# Design review: a minibinder against a four helix bundle protein

The target was a four helix bundle protein.

Target sequence: MVNKQSDWEDVYDRRVSNMVRECMVILEGLVPDDKQRSPLRQLMRRTIYNATDGLKSDLVNMGLQRKQEDFKFPT

Starting binder: MLEDLEELVKLLEEEIEEEEKKSGGKSSEKVEILKALLEIVKAMLKVLILIAKITGGDPDEFKRIVRILRQFTDFVIEIFEKKAKKRRR

The two are predicted to dock like this:
């Protein structure tokens, strides 16, 4: 049984979702006015998801890397 | 509270410099991961500064966000280290 992608990727996705949810809860408490809150909400969601998607891709590619540019990292 | 996040930025910058020294100024997989983490932390710092301006303060609630970011940073480094360790075998 080889399900390595699933193990850490699911945890990663859950941690990102939890982080976004916690930030949204805090934002609602700090900025009760919806006109101010809504664009901040969108900005925080976009910032977190964009960056963590890129980082996740980097981690996935590290596990599949079989390049010989410098011969010090056989993957 | 924002000072704690600035300390995380500084810690990541110092770790990047150390890793670049180890690799003779060349980029490594660890440096790439650390730089991506740094970009996340910096982006969040900018957003929290904007919220602080709107709310007129430095809310204690920011401590929770800082803790979440530190925990995420530690998690990502743990993933990287497990993958690097696995390749050595």
């Amino acid at each position: 049984m080889v399900n390595k992608q699933s193990d850490w990727e699911d945890v990663y996705d859950r941690r990102v979702s939890n982080m976004v949810r916690e930030c949204m809860v805090i934002l609602e408490g700090l900025v009760p006015d919806d006109k101010q809150r809504s664009p901040l909400r969108q900005l925080m969601r976009r910032t977190i998801y964009n960056a963590t998607d890129g980082l996740k891709s980097d981690l996935v590619n590290m596990g599949l890397q079989r390049k010989q540019e410098d011969f010090k990292f056989p993957t | 509270m924002l000072e704690d996040l600035e300390e995380l930025v500084k810690l990541l910058e110092e770790e990047i410099e150390e890793e670049e020294k180890k690799s003779g100024g060349k980029s490594s997989e660890k440096v790439e991961i650390l730089k991506a983490l740094l970009e996340i932390v910096k982006a969040m710092l900018k957003v929290l500064i904007l919220i602080a301006k709107i709310t007129g303060g430095d809310p204690d609630e920011f401590k929770r966000i800082v803790r979440i970011l530190r925990q995420f940073t530690d998690f990502v480094i743990e993933i990287f280290e497990k993958k690097a360790k696995k390749r050595r075998r």

All structures and binding outcomes here were predicted by computer, and none was measured.

## The two ends of the interface

The first mutant carried I49→E, I54→L, K83→I and K86→E, and its complex with the target was predicted to be tighter than the starting binder's. On binder helix 3, K83 had lain against target W8 and M62 and hydrogen-bonded to the backbone of L59. Isoleucine gave up that bond and nestled against target L59, M62 and G63, a plausible home for a nonpolar side chain. On helix 2, L54 kept target L40 and added Q36, while positions 49 and 86 made no lasting contact. No replacement could be credited alone, and all four passed into the parent, the design on which further mutants were built.

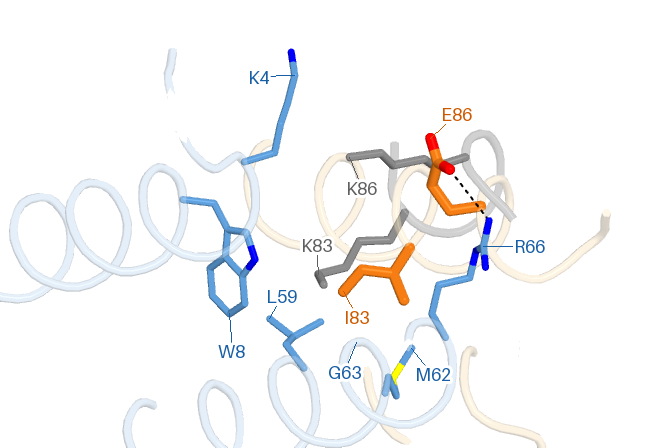
K83→I and K86→E near target W8, L59, M62 and G63, with old side chains gray, new ones orange and target residues blue. Only one of the repeated predictions is pictured each time, with dashes for its possible hydrogen bonds; the discussion ignores those that don't recur across predictions.

With M44→Q and I51→K installed, the mutant was expected to be a far inferior binder. In the parent, these helix 2 positions had covered nonpolar surface, 44 meeting target I48 and 51 meeting target L27, L30, L40 and M44. The mutant could not be placed reliably on the target, perhaps because burying an amide and a charge there cost too much.

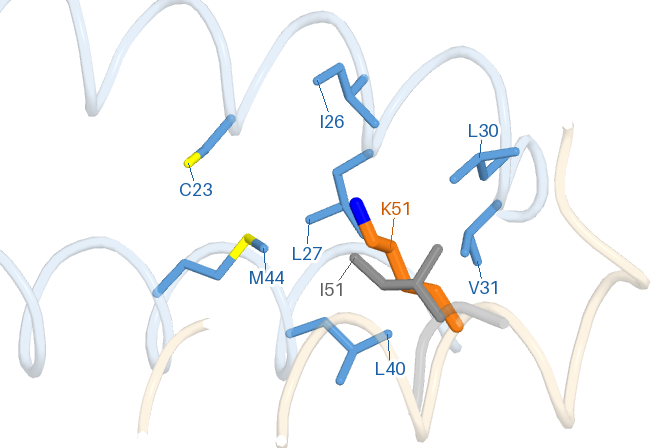
I51→K among target L27, L30, L40 and M44.

When E29→T was modeled, the complex was destabilized. This helix 2 position touched target M62 before and after, but nearby binder I33 lost its contact with that methionine. Threonine, shorter and less suited to a helix, may have disturbed the local packing.

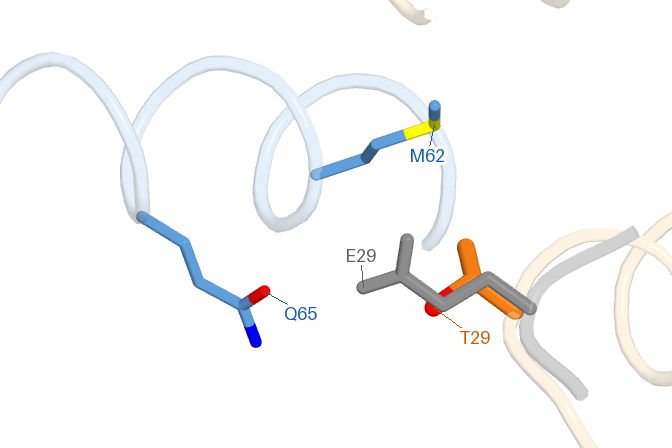
E29→T beside target M62 and Q65.

After L54→F and I83→V, the binder was predicted to bind much more loosely. F54 retained target L40 but lost Q36, and the smaller V83 retained target M62 but lost L59 and G63. Binder I33 and P59 also parted from target M62 and L30, respectively. Both replacements were nonpolar, which suggested that shape mattered at one or both sites.

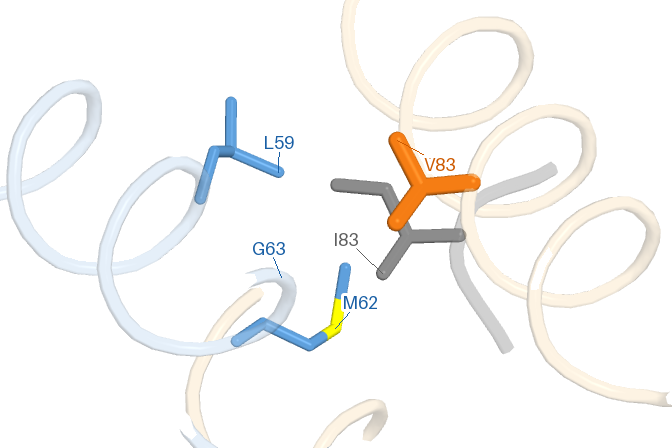
I83→V with target L59, M62 and G63.

The complex bearing I83→D was computed to be looser than the parent's. Aspartate held none of the isoleucine's contacts with target L59, M62 and G63. Binder I79 and F80 also let go of target L59 and M62, respectively, although new contacts formed elsewhere. This replacement isolated position 83, where a short, charged side chain seemed a poor match for the nonpolar patch.

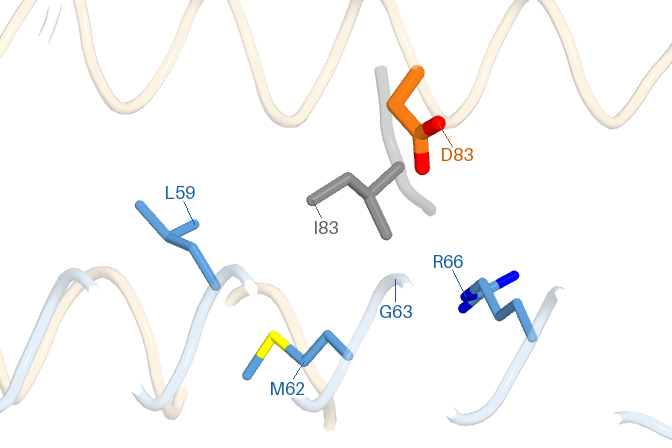
I83→D with target L59, M62, G63 and R66.

## The aromatic stretch of helix 3

With I79→L and F80→L in place, the prediction was for an inferior binder. Position 79 stayed on target W8 but exchanged L59 for Y12, and position 80 stayed on target M62. Binder I33 shifted from target M62 to D58. The leucines may have fitted less closely around target L59 and M62.

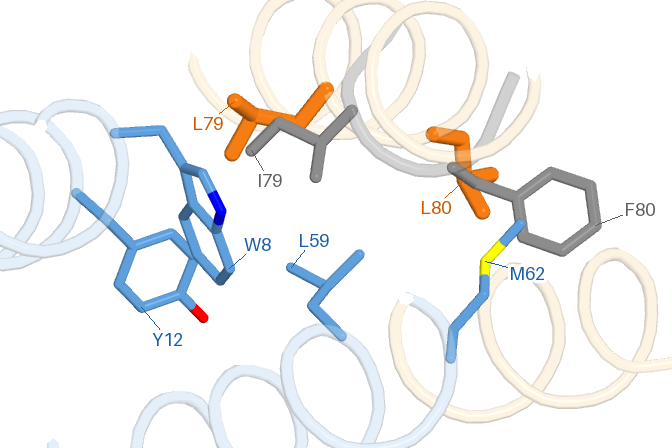
I79→L and F80→L beside target W8, Y12, L59 and M62.

Modeling F72→N with I79→V greatly destabilized the complex. Binder F72 had spanned target Y12, V16, M19 and T52, and I79 had bridged target W8 and L59. No dependable bound structure emerged for the mutant. Trading a broad ring for a small amide was a plausible cause, though the valine could have contributed.

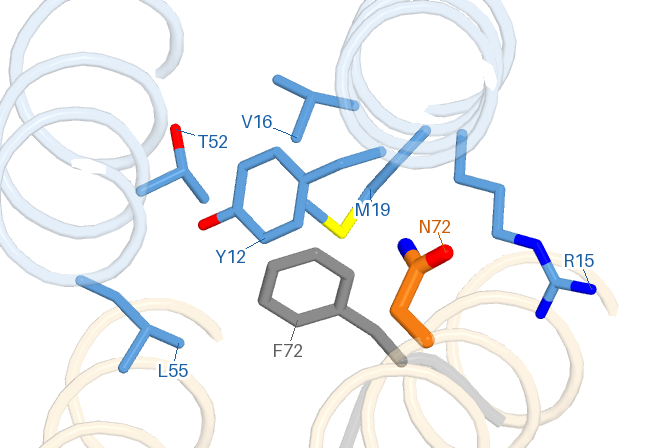
F72→N amid target Y12, V16, M19 and T52.

## The helix 2 face and its flanks

After L11→E, M44→V, I51→V and K85→R, the binder was expected to bind about as before. V44 still reached target I48, while V51 kept target L27 and L30 but lost L40 and M44. Binder positions 11 and 85 had no stable contact in either form. Smaller nonpolar residues appeared tolerable in this background, but the parent was retained.

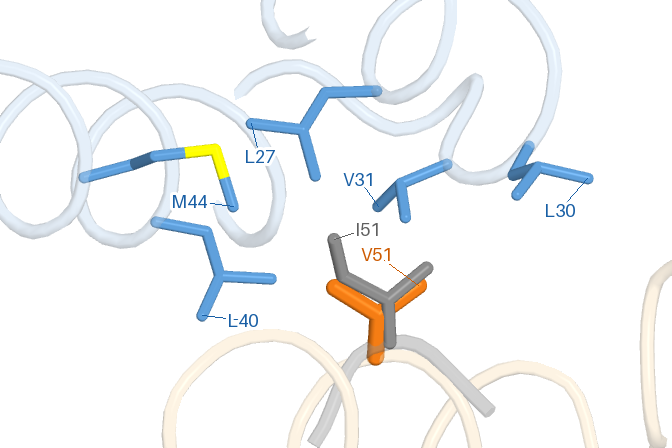
I51→V facing target L27, L30, L40 and M44.

The binder bearing L50→K and E61→K was predicted to form a tighter complex than the parent. On helix 3, E61 had touched only target I26, whereas K61 extended across I26, G29 and L30. K50 preserved the leucine's contact with target L40, and target C23 passed from binder I65 to I68. Lysine can lay its hydrocarbon stem on a nonpolar rim while its charge stays in water, which may have suited both sites. The pair was carried forward as the new parent.

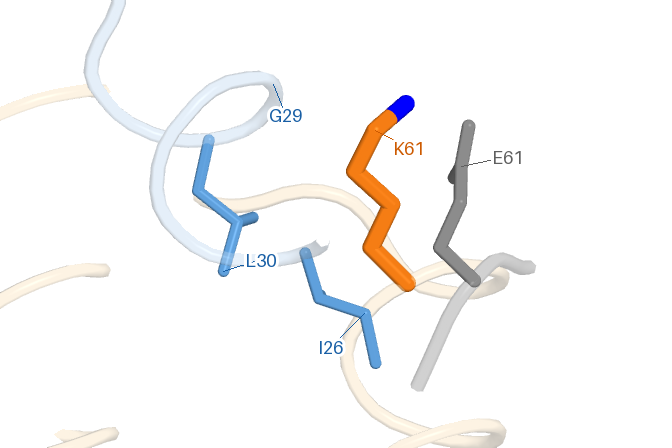
E61→K alongside target I26, G29 and L30.

With I40→L installed, the mutant was expected to be a superior binder. In the middle of helix 2, isoleucine had rested on target A51, and leucine reached both A51 and I48, although binder V76 lost target L55. Moving the branch one carbon outward probably improved the fit, and leucine also favors helices. This mutant became the parent.

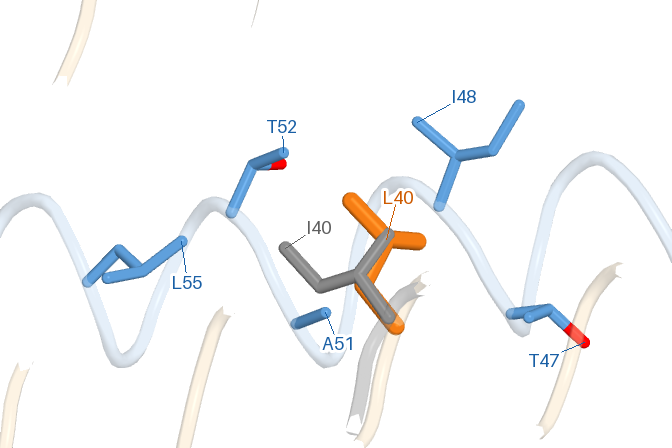
I40→L near target I48, A51, T52 and L55.

## The rim and the central packing

When E29→N, T55→I, F80→Y and R89→Y were modeled, the complex was destabilized. Positions 29 and 80 still met target M62, position 55 still grazed target L30 and V31, and position 89 lost a faint contact with target R66. Elsewhere, amid some gains, binder K61, I68 and R87 lost target G29, C23 and Q65, respectively. The contacts pointed to no single cause.

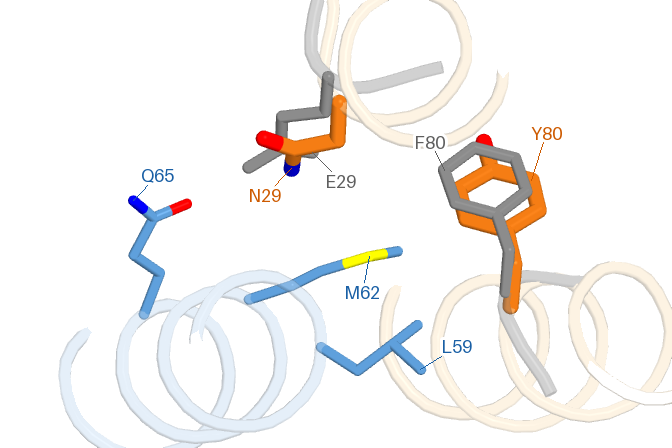
E29→N and F80→Y around target L59, M62 and Q65.

Following M44→V and I68→V, predicted binding was much looser. Binder M44 had lain across target M44, T47 and I48, which valine only brushed. On helix 3, V68 kept target M19 and E22 but lost C23. Since V44 had been tolerated in an earlier combination, the damage may have come from V68, or from shortening position 44 in a parent that used it more extensively.

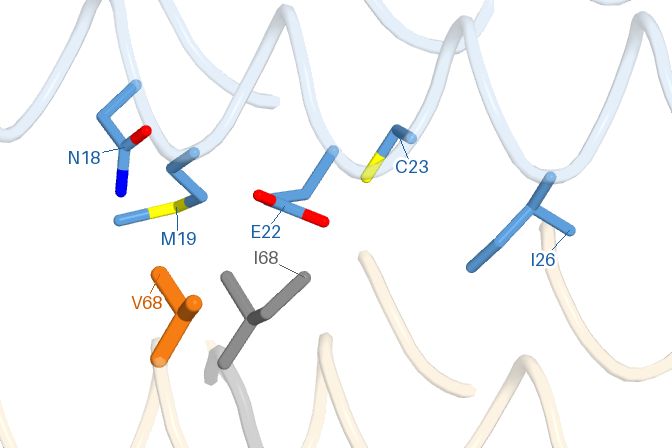
I68→V beside target M19, E22 and C23.

The complex bearing M44→V, I51→V, A84→P and R89→Q was computed to be looser than the parent's. V44 kept target M44 but lost T47 and I48, while V51 kept target L27 and L40 and added L30. Positions 84 and 89 lost glancing contacts with target M62 and R66, respectively. Reduced packing at 44 and a proline disrupting helix 3 were both plausible explanations.

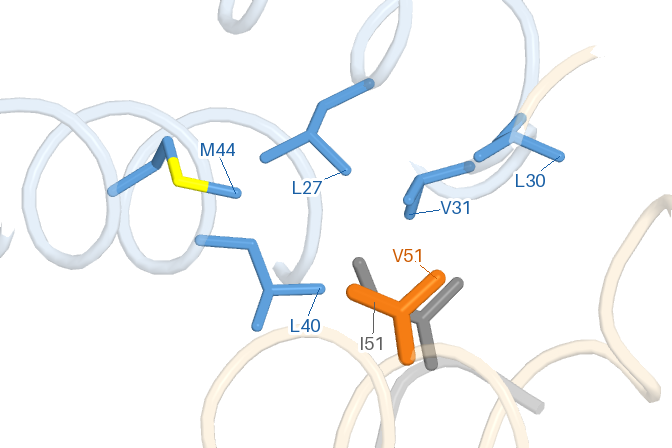
I51→V with target L27, L30, V31 and L40.

With E20→K and E32→I installed, the prediction was for a roughly equivalent binder. Position 20, on helix 1, formed no persistent contact either way, and I32 merely skimmed target D58, which glutamate had not engaged. Binder I33 and V76 gained target D58 and L55, respectively, without evident benefit. Both replacements seemed peripheral, and neither was kept.

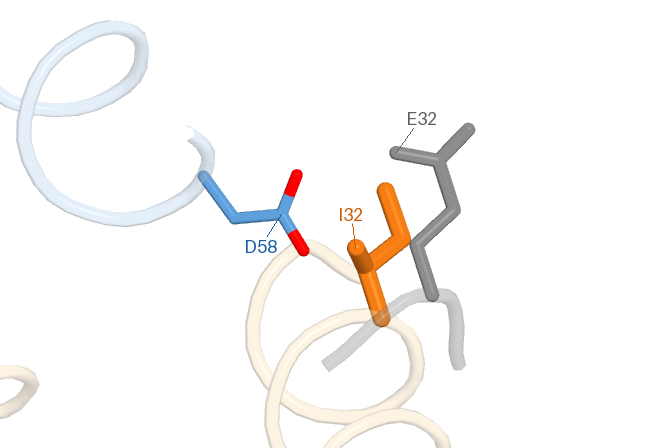
E32→I next to target D58.

Once L37→V, L40→V, I83→T and E86→Q were modeled, the complex was strongly destabilized. V37 still met target L55, but V40 left target I48 for T52 and L55 while keeping A51. T83 abandoned target W8, L59 and M62, only grazing G63 and R66, and Q86 lost a light touch on target R66. The earlier single replacements made positions 40 and 83 the likeliest sources of the loss.

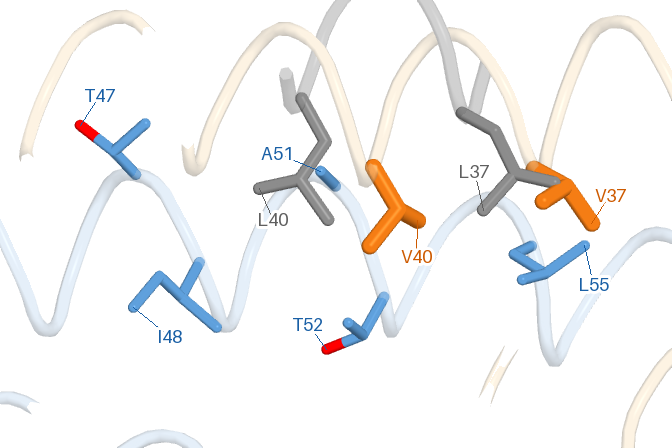
L40→V and L37→V opposite target I48, A51, T52 and L55.

After A43→K, M44→V, I51→V and D60→K, the binder was expected to bind far more loosely. K43 pressed on target T47, which alanine had scarcely reached, while V44 lost target T47 and I48. V51 exchanged target L40 for L30, and position 60 remained unengaged. A new salt bridge from binder R64 to target E22 did not compensate. Lysine at 43 may have crowded the interface, but it was not tested alone.

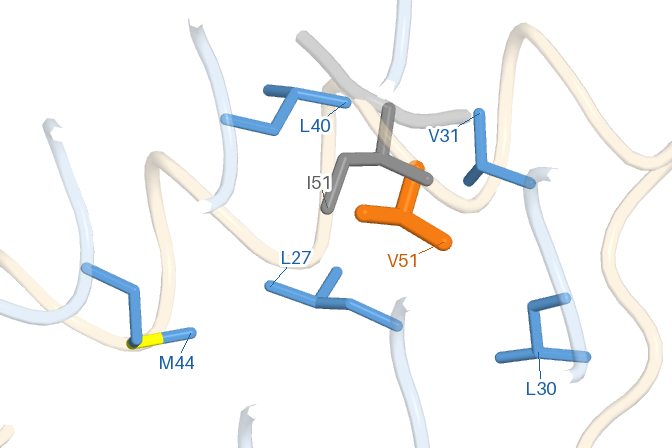
I51→V near target L27, L30, L40 and M44.

The binder bearing L40→H, M44→I, I65→L and F72→L was predicted to form a far looser complex than the parent. Positions 40 and 44 had covered target M44, T47, I48 and A51, position 65 had met target I26, and the ring at 72 had spanned target Y12, V16, M19 and T52. The mutant's placement was too uncertain to show new contacts. A polar histidine in the core and the loss of the ring were both suspects.

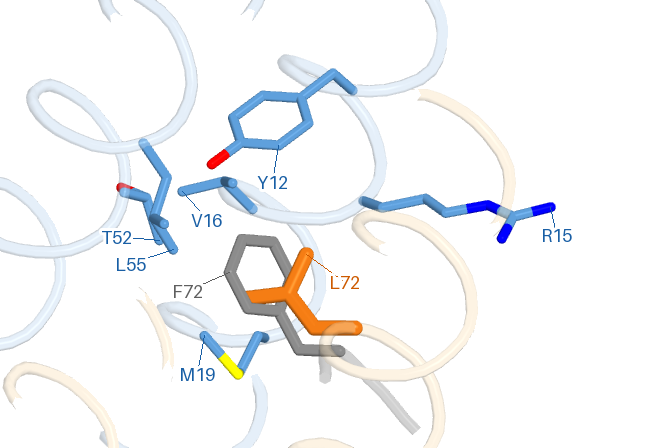
F72→L amid target Y12, V16, M19 and T52.

## The whole interface

The best design was the parent established by I40→L, which also carried I49→E, L50→K, I54→L, E61→K, K83→I and K86→E. It was predicted to bind far better than the starting binder, with a confidently modeled interface.

Final binder: MLEDLEELVKLLEEEIEEEEKKSGGKSSEKVEILKALLELVKAMLKVLEKIAKLTGGDPDKFKRIVRILRQFTDFVIEIFEKIAKERRR

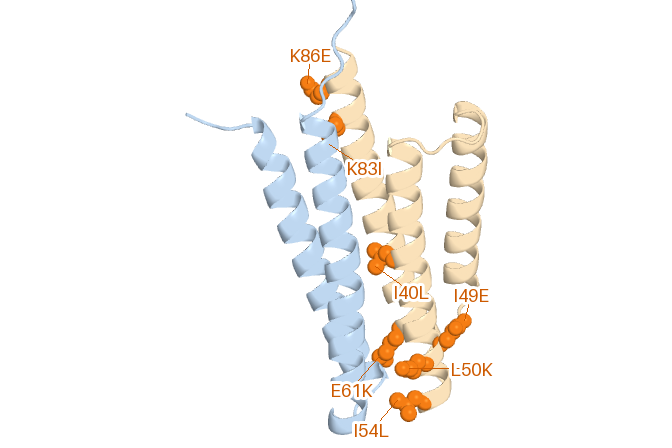
The final complex, with the target pale blue, the binder pale orange and side chains that differ from the start as orange spheres.

The predictions favored a closely fitted nonpolar face on binder helices 2 and 3. On helix 2, that meant leucine at 40 against target I48 and A51, methionine at 44 across target M44, T47 and I48, and a nonpolar residue at 51 by target L27. On helix 3, it meant isoleucine at 68 by target M19 and C23, phenylalanine at 72 between target Y12 and M19, and isoleucines at 79 and 83 over target W8, L59 and M62. At the rim, they favored glutamate over threonine at binder position 29, and lysines together at 50 and 61. Only positions 29, 40 and 83 were tested singly, so the other preferences were less certain.

The predictions disfavored aspartate at binder position 83, along with combinations that put polar residues at 40, 44, 51 or 72, lysine at 43 or proline at 84. Valines at 44 and 51 were tolerated in an earlier parent, but in the final background the predictions favored keeping the core side chains at full size.